Engineer: The target is TusB, a subunit of a sulfurtransferase complex, and the binder is an 89-residue helical minibinder.

The target sequence is MLHTISTANQSIVDTQLISQQDAVLFWQNGVIIALQDNPLLNEIIKKTAHCYIIDNDIQARGLQPFIDPRVKIINMQQAVELTAINYPQMNWQ

The starting binder is SSSSDVEEAKEIIEEAYEAVKRAVKKQPNNPEALRLAFELFESALEDALAIAKRSDDEDDEEEAEEIAKTMEEYAKKMFEAFQEYRKNQ

In silico complex, binder last:
Amino acid sequence: MLHTISTANQSIVDTQLISQQDAVLFWQNGVIIALQDNPLLNEIIKKTAHCYIIDNDIQARGLQPFIDPRVKIINMQQAVELTAINYPQMNWQ
Amino acid sequence: SSSSDVEEAKEIIEEAYEAVKRAVKKQPNNPEALRLAFELFESALEDALAIAKRSDDEDDEEEAEEIAKTMEEYAKKMFEAFQEYRKNQ
């Protein structure tokens, strides 16, 4: 499954629905979840190691230095390629 | 910083367009991939505008106009690519 997180609202994400084989993509305002020391990110990383973040959303917000190094920075082409391996999608917005 | 921001914004727009084109070509029967590609493209246009406007220099209006023209160009390319995809389904 591919989990997309596009909101900074931590209360909407239910980590019980995230399995070890799943991927998580942070984009738009969801990139705030992927900042160092975020409590929700720490929970998500315990569920799966496959955590990704969109580079253009980081660039637009000036957040590059603050992203947790356990989250892999990817471009839009790589994000779309995640859909070929990780299906169906669950969108947290 | 203004010419650097314009180039960064243009690169984001171009990369978004190429990602959609590649999704249409490589994953034509994966509607979730195509939907994500279009959503990322729309988000990328917003990011490009935000980058163009984050500088306080006096050229911001001209830079925003240049970015808006680039966005319009690639939006037309995107629409044409999507129509061609639908014709071949």
């Amino acid at each position: 499954m591919l989990h997309t997180i596009s909101t900074a609202n931590q209360s909407i994400v239910d980590t019980q629905l995230i399995s070890q084989q799943d991927a998580v993509l942070f984009w738009q305002n969801g990139v705030i979840i992927a900042l160092q020391d975020n409590p929700l990110l720490n929970e998500i990383i315990k569920k799966t190691a496959h955590c990704y973040i969109i580079d253009n959303d980081i660039q637009a917000r000036g957040l590059q230095p603050f992203i947790d190094p356990r989250v892999k920075i990817i471009n839009m082409q790589q994000a779309v390629e995640l859909t070929a391996i990780n299906y169906p999608q669950m969108n947290w917005q | 910083s203004s010419s650097s921001d314009v180039e960064e914004a243009k690169e984001i727009i171009e990369e978004a367009y190429e990602a959609v084109k590649r999704a249409v070509k490589k994953q034509p029967n994966n509607p979730e991939a195509l939907r994500l590609a279009f959503e990322l493209f729309e988000s990328a246009l917003e990011d490009a505008l935000a980058i163009a406007k984050r500088s306080d220099d006096e050229d911001d209006e001209e830079e925003a106009e240049e970015i808006a023209k680039t966005m319009e160009e690639y939006a037309k390319k995107m629409f044409e690519a999507f129509q061609e995809y639908r014709k071949n389904q």

What does the site look like?

Analyst: It is mostly helical. The target's Leu25, Trp27, Ile54, Met76 and Ala79 form a hydrophobic patch, flanked by a polar stretch from Asp55 to Arg61 and by Thr83 and Gln89. The binder meets it with its first two helices. All the structures and outcomes here are computed, and none is measured.

Engineer: Call the best design so far the parent. What does Ala16Glu+Ser43Leu do?

Analyst: This mutant is predicted to bind much more weakly, with no reliable placement on the target. In the parent, Ala16 in the first helix rests on the target's Met76, and Ser43 in the second lies against its Trp27 and Gln28. Either larger side chain could crowd the interface.

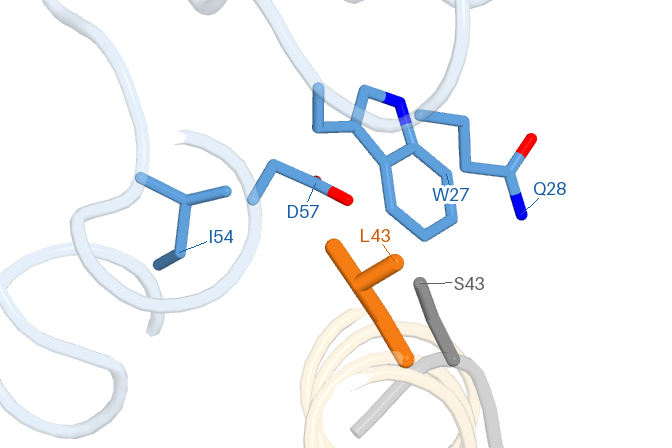
Ser43Leu near Trp27 and Gln28, with the old side chain gray, the new one orange and target residues blue. The close-ups each come from a single predicted structure, whose polar contacts are dashed; the discussion ignores those that don't recur across predictions.

Engineer: What about Leu36Lys+Arg54Lys?

Analyst: Predicted binding is much weaker. In the second helix, Leu36 only grazes the target, whereas lysine reaches its Thr83 and Gln89 and hydrogen-bonds to its Asn91. Lys54 keeps arginine's hydrogen bond to the target's Gln59 backbone. The binder shifts, though, perhaps to accommodate a charge at position 36.

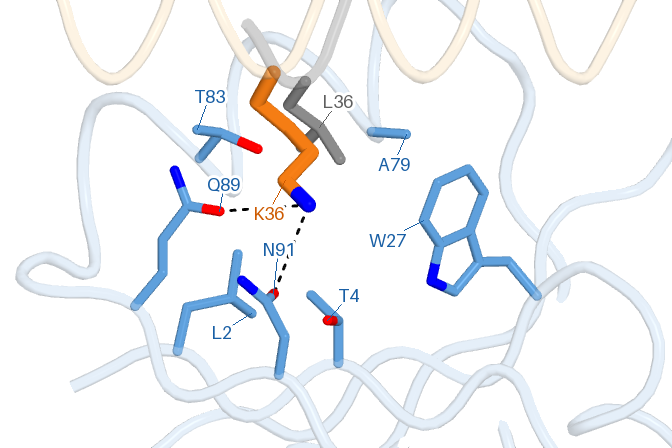
Leu36Lys beside the target's Thr83, Gln89 and Asn91.

Engineer: And Leu36Tyr?

Analyst: It is expected to bind much more weakly. The ring lies against the target's Trp27 and Thr83, but the binder moves and its Glu39 loses its packing on Trp27. Tyrosine may be too bulky here.

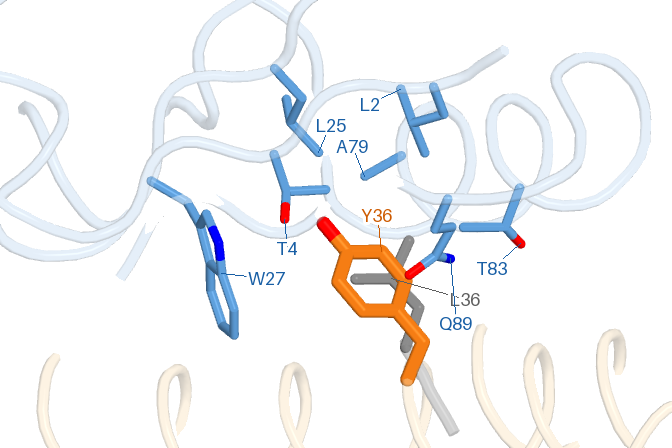
Leu36Tyr beside the target's Trp27 and Thr83.

Engineer: How does Ala33Thr+Ser43Trp fare?

Analyst: The prediction is weaker binding. Both second-helix residues keep their neighbours and add hydrogen bonds, Thr33 to the target's Thr83 and Trp43 to its Asp57. Elsewhere, the binder's Arg22 loses a salt bridge to the target's Glu81. The contacts don't settle which replacement is costly.

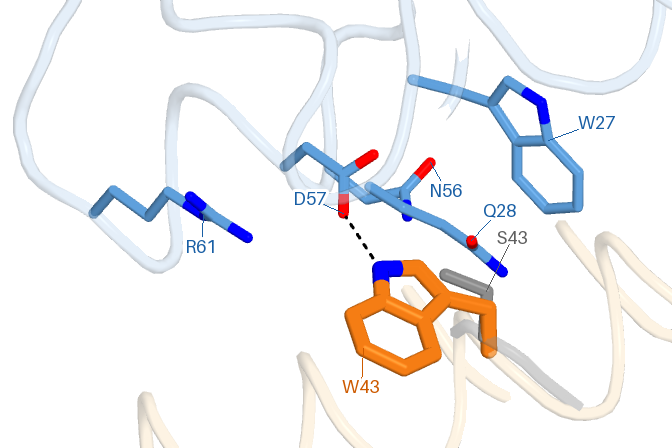
Ser43Trp near the target's Trp27, Gln28 and Asp57.

Engineer: What happens with Ala16Val+Leu36Pro?

Analyst: The mutant is predicted to bind far more weakly, and no dependable complex emerges. Proline lacks the backbone hydrogen that a helix needs and may distort the second helix. Valine also adds bulk where alanine meets the target's Met76.

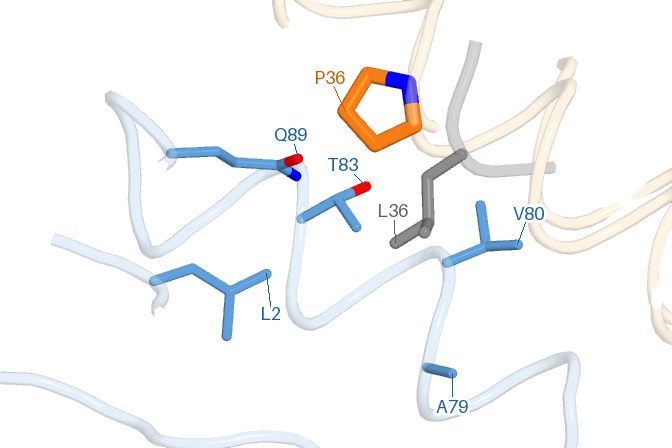
Leu36Pro near the target's Val80, Thr83 and Gln89.

Engineer: And Ile12Val?

Analyst: It binds more weakly in the prediction. Isoleucine in the first helix packs against the target's Asn56, while valine, one carbon shorter, only brushes it and Gln59. That extra reach seems useful.

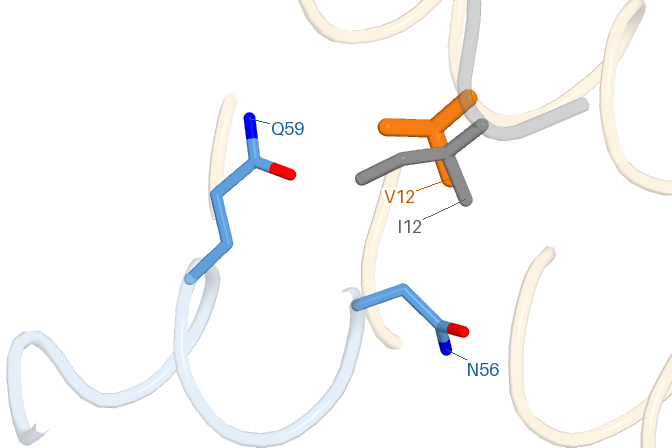
Ile12Val beside the target's Asn56 and Gln59.

Engineer: What does Leu40Phe do?

Analyst: It is predicted to bind more tightly and becomes the parent. Leucine, midway along the second helix, touches the target's Trp27, Ile54 and Met76. Phenylalanine keeps these and adds Leu25, Ala79 and Thr83, apparently filling the hydrophobic patch better. The binder's Leu36 also settles onto Thr83. The Arg22 salt bridge disappears here too, so it seems dispensable.

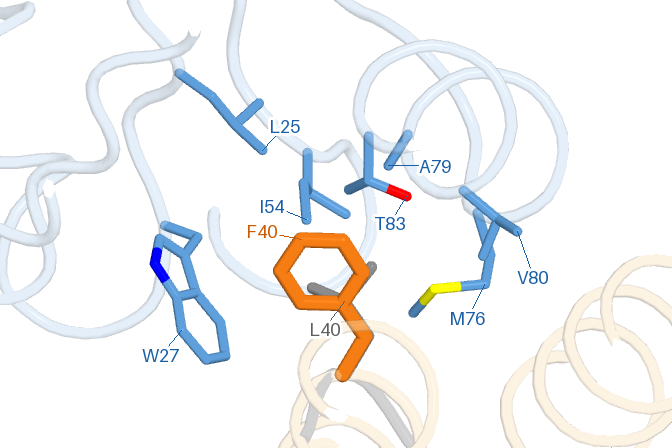
Leu40Phe among the target's Leu25, Trp27, Ile54, Met76, Ala79 and Thr83.

Engineer: With Phe40 in place, what about Arg54Glu?

Analyst: Modelled binding is much weaker. Arginine, late in the second helix, donates a hydrogen bond to the target's Gln59 backbone. Glutamate is shorter, cannot donate that bond and merely skims the target's Ala60, which probably explains the loss.

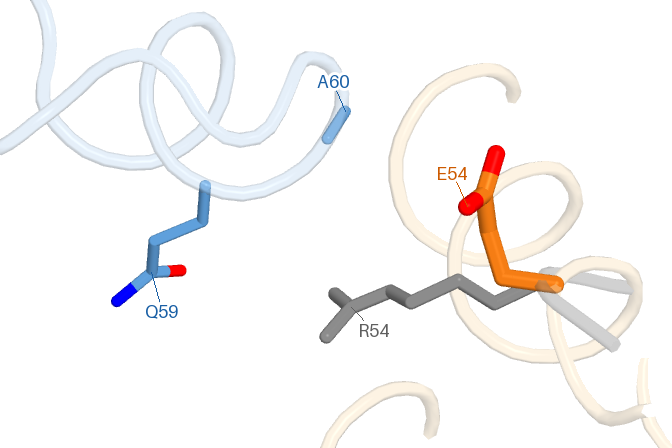
Arg54Glu near the target's Gln59 and Ala60.

Engineer: And Ala33Lys?

Analyst: This mutant is expected to bind far more weakly and finds no convincing position. Alanine sits directly against the target's Thr83, where there may be no room for a long, charged side chain.

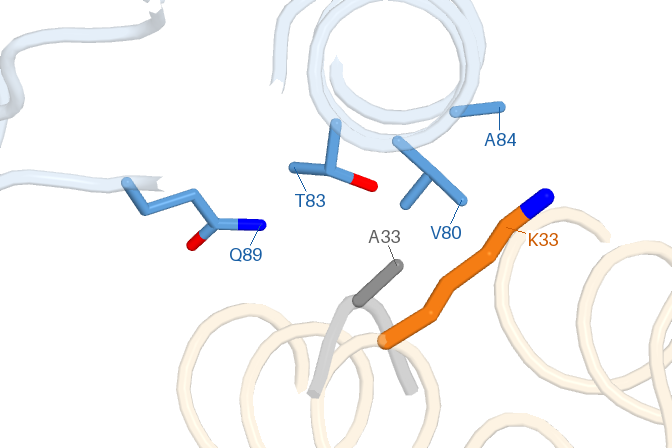
Ala33Lys near the target's Val80, Thr83 and Ala84.

Engineer: How about Ala16Ser+Glu39Asp?

Analyst: Much weaker binding is predicted. Ser16 still touches the target's Met76, and Asp39, like the glutamate, hardly reaches its Trp27, so the contacts offer no explanation. Both new residues favor helices less, and serine puts a hydroxyl against a nonpolar neighbour.

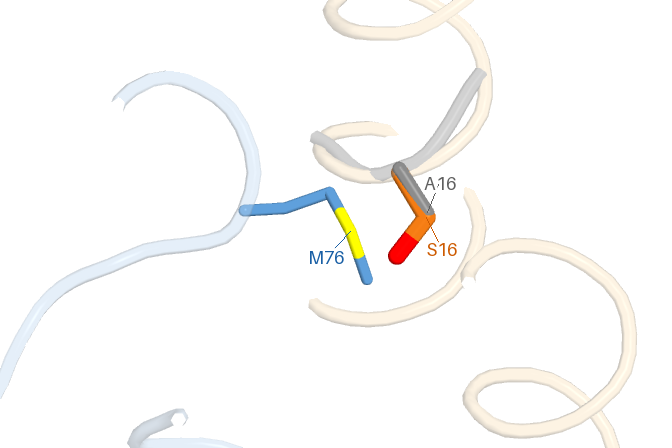
Ala16Ser beside the target's Met76.

Engineer: What does Asp47His give?

Analyst: It gives much weaker predicted binding and no trustworthy arrangement. Asp47, in the second helix, hydrogen-bonds to the target's Asn56 and Asp57 backbone, touches Ala60 and forms a salt bridge with Arg61. A ring may not fit among such close partners.

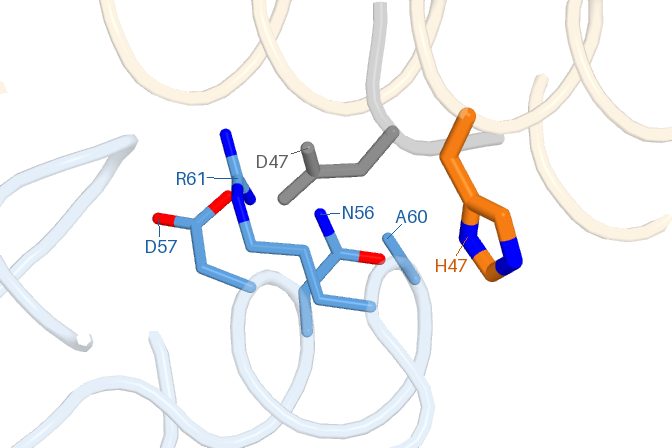
Asp47His among the target's Asn56, Asp57, Ala60 and Arg61.

Engineer: And Asp47Glu?

Analyst: It too is predicted to bind much more weakly, again without a reliable complex. The charge is unchanged, so the extra carbon probably carries the carboxylate out of register with the target's Asn56, Asp57 and Arg61.

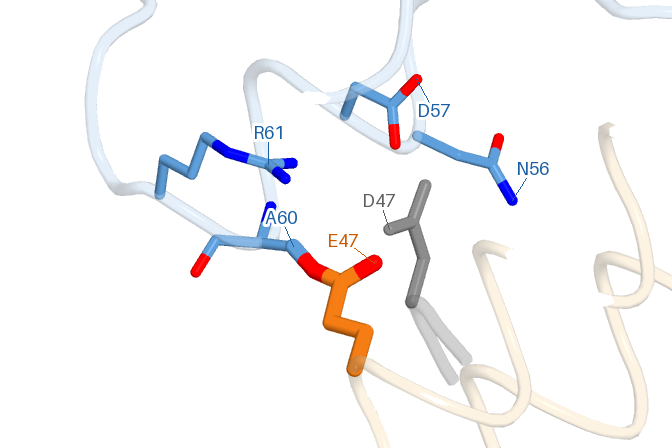
Asp47Glu among the target's Asn56, Asp57, Ala60 and Arg61.

Engineer: What about Ala16Glu+Ala44Met?

Analyst: Computed binding is far weaker. Glu16 leaves the target's Met76, and both new side chains only graze its Asn56. The binder shifts, so that its Ile12, Ala19 and Ala33 lose their packing while Val20, Ala23 and Val24 make contact instead. The two alanines may be what lets the helices sit close.

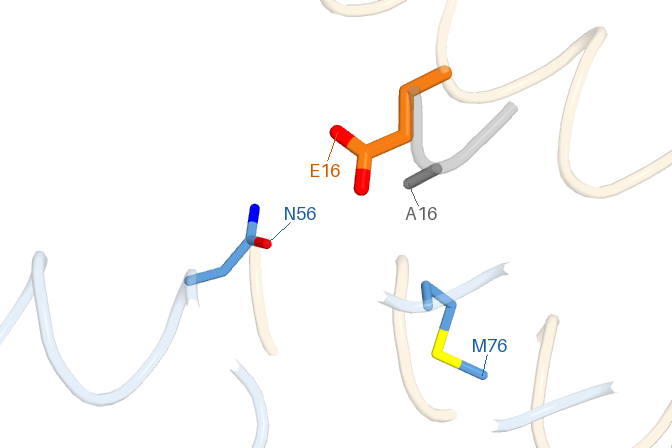
Ala16Glu near the target's Asn56 and Met76.

Engineer: How does Asp47Asn+Ala50Val do?

Analyst: The mutant is predicted to bind more tightly, and both replacements pass into the parent. Asparagine is about aspartate's size and hydrogen-bonds to the target's Asn56 and Asp57. It gives up the Arg61 salt bridge but removes a negative charge next to Asp57. A helical turn away, Val50 reaches the target's Ala60, where alanine has no steady contact. Either change could help.

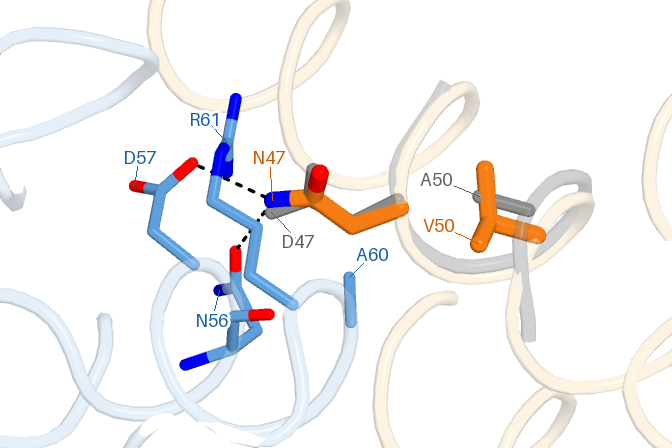
Asp47Asn and Ala50Val near the target's Asn56, Asp57, Ala60 and Arg61.

Engineer: And Glu8Leu+Ala9Gly?

Analyst: Predicted binding is about the same, and the parent stays. Early in the first helix, position 8 just brushes the target's Gln59 with either side chain, and position 9 makes no lasting contact. Both seem peripheral.

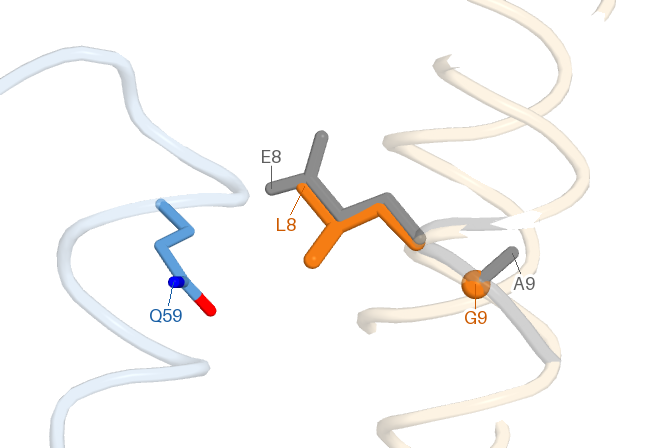
Glu8Leu and Ala9Gly with the target's Gln59.

Engineer: What does Asn47Asp+Glu73Lys do?

Analyst: It is expected to bind more weakly. Aspartate regains the salt bridge to the target's Arg61, along with the repulsion from Asp57. Position 73, in the binder's third helix, stays clear of the target. With Val50 still present, this suggests that the neutral Asn47 matters, though an indirect effect of Lys73 is possible.

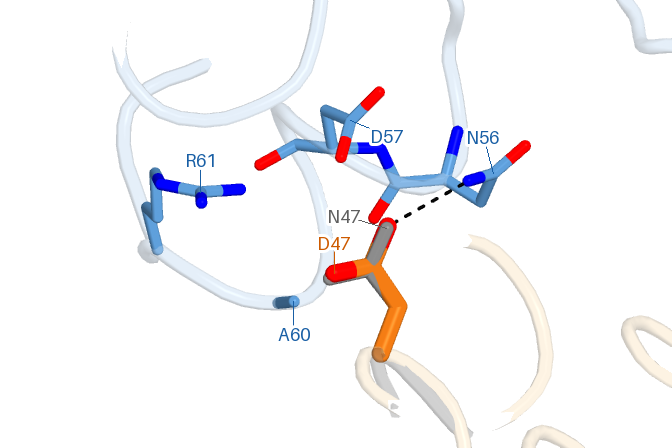
Asn47Asp among the target's Asn56, Asp57, Ala60 and Arg61.

Engineer: How about Ala19Lys+Glu32Ser?

Analyst: The prediction is far weaker binding, with no settled placement. Ala19 in the first helix nestles against the target's Met76 and Gln77, whereas Glu32 in the second only skims its Gln89. Crowding by lysine is the likelier cause, but it isn't isolated.

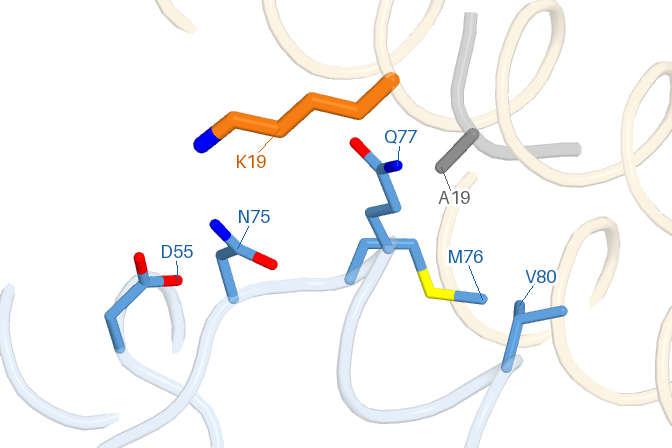
Ala19Lys near the target's Met76, Gln77 and Val80.

Engineer: And Gln27Tyr+Leu36Met?

Analyst: Modelled binding is essentially unchanged, so neither is kept. In the loop between the first two helices, Tyr27 keeps glutamine's contact with the target's Ala84 and adds Val80. Met36 keeps leucine's contacts with the target's Thr83 and Gln89 but loses Trp27. Gains and losses may cancel.

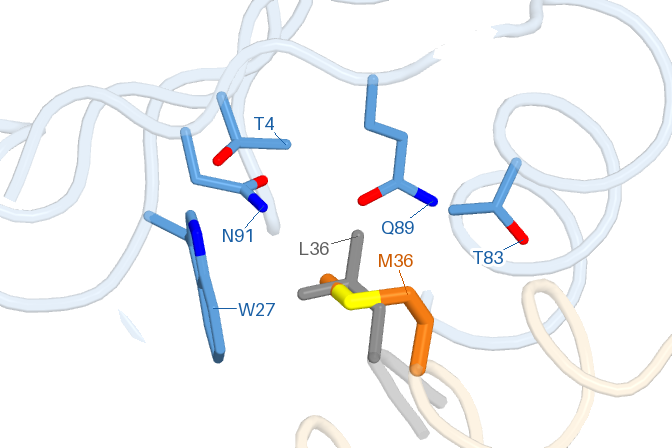
Leu36Met near the target's Trp27, Thr83 and Gln89.

Engineer: Which design comes out best overall?

Analyst: The one carrying Leu40Phe+Asp47Asn+Ala50Val. It has a confidently modelled interface and is predicted to bind more tightly than the starting design.

Its sequence is SSSSDVEEAKEIIEEAYEAVKRAVKKQPNNPEALRLAFEFFESALENALVIAKRSDDEDDEEEAEEIAKTMEEYAKKMFEAFQEYRKNQ

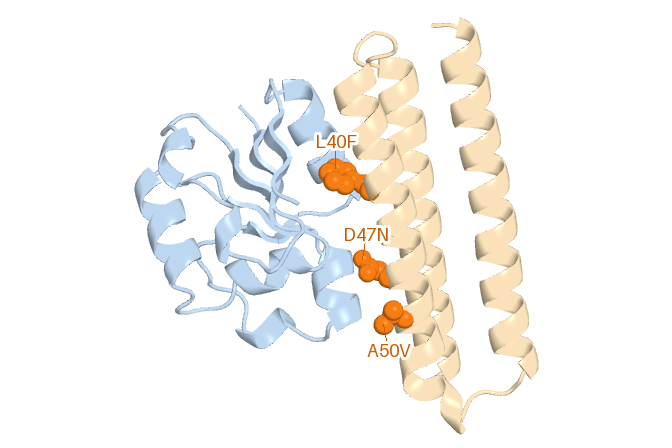
The final complex, with the target pale blue, the binder pale orange and side chains that differ from the start as orange spheres.

Engineer: So what does this target want from a binder?

Analyst: The predictions favor an aromatic ring at binder position 40, filling the target's patch around Trp27, Ile54 and Met76. At the polar stretch they favor a short, neutral hydrogen-bonding residue, Asn47, together with Val50 against the target's Ala60. They also favor keeping the binder's Ile12 against the target's Asn56, and Arg54 as a donor to the Gln59 backbone.

Elsewhere they lean toward alanine at binder positions 16, 19, 33 and 44, serine at 43, and leucine or perhaps methionine at 36, although most of that evidence comes from paired replacements. The things to avoid are bulk or charge at those small positions, tyrosine and probably proline or lysine at 36, a larger side chain at 47, and glutamate at 54.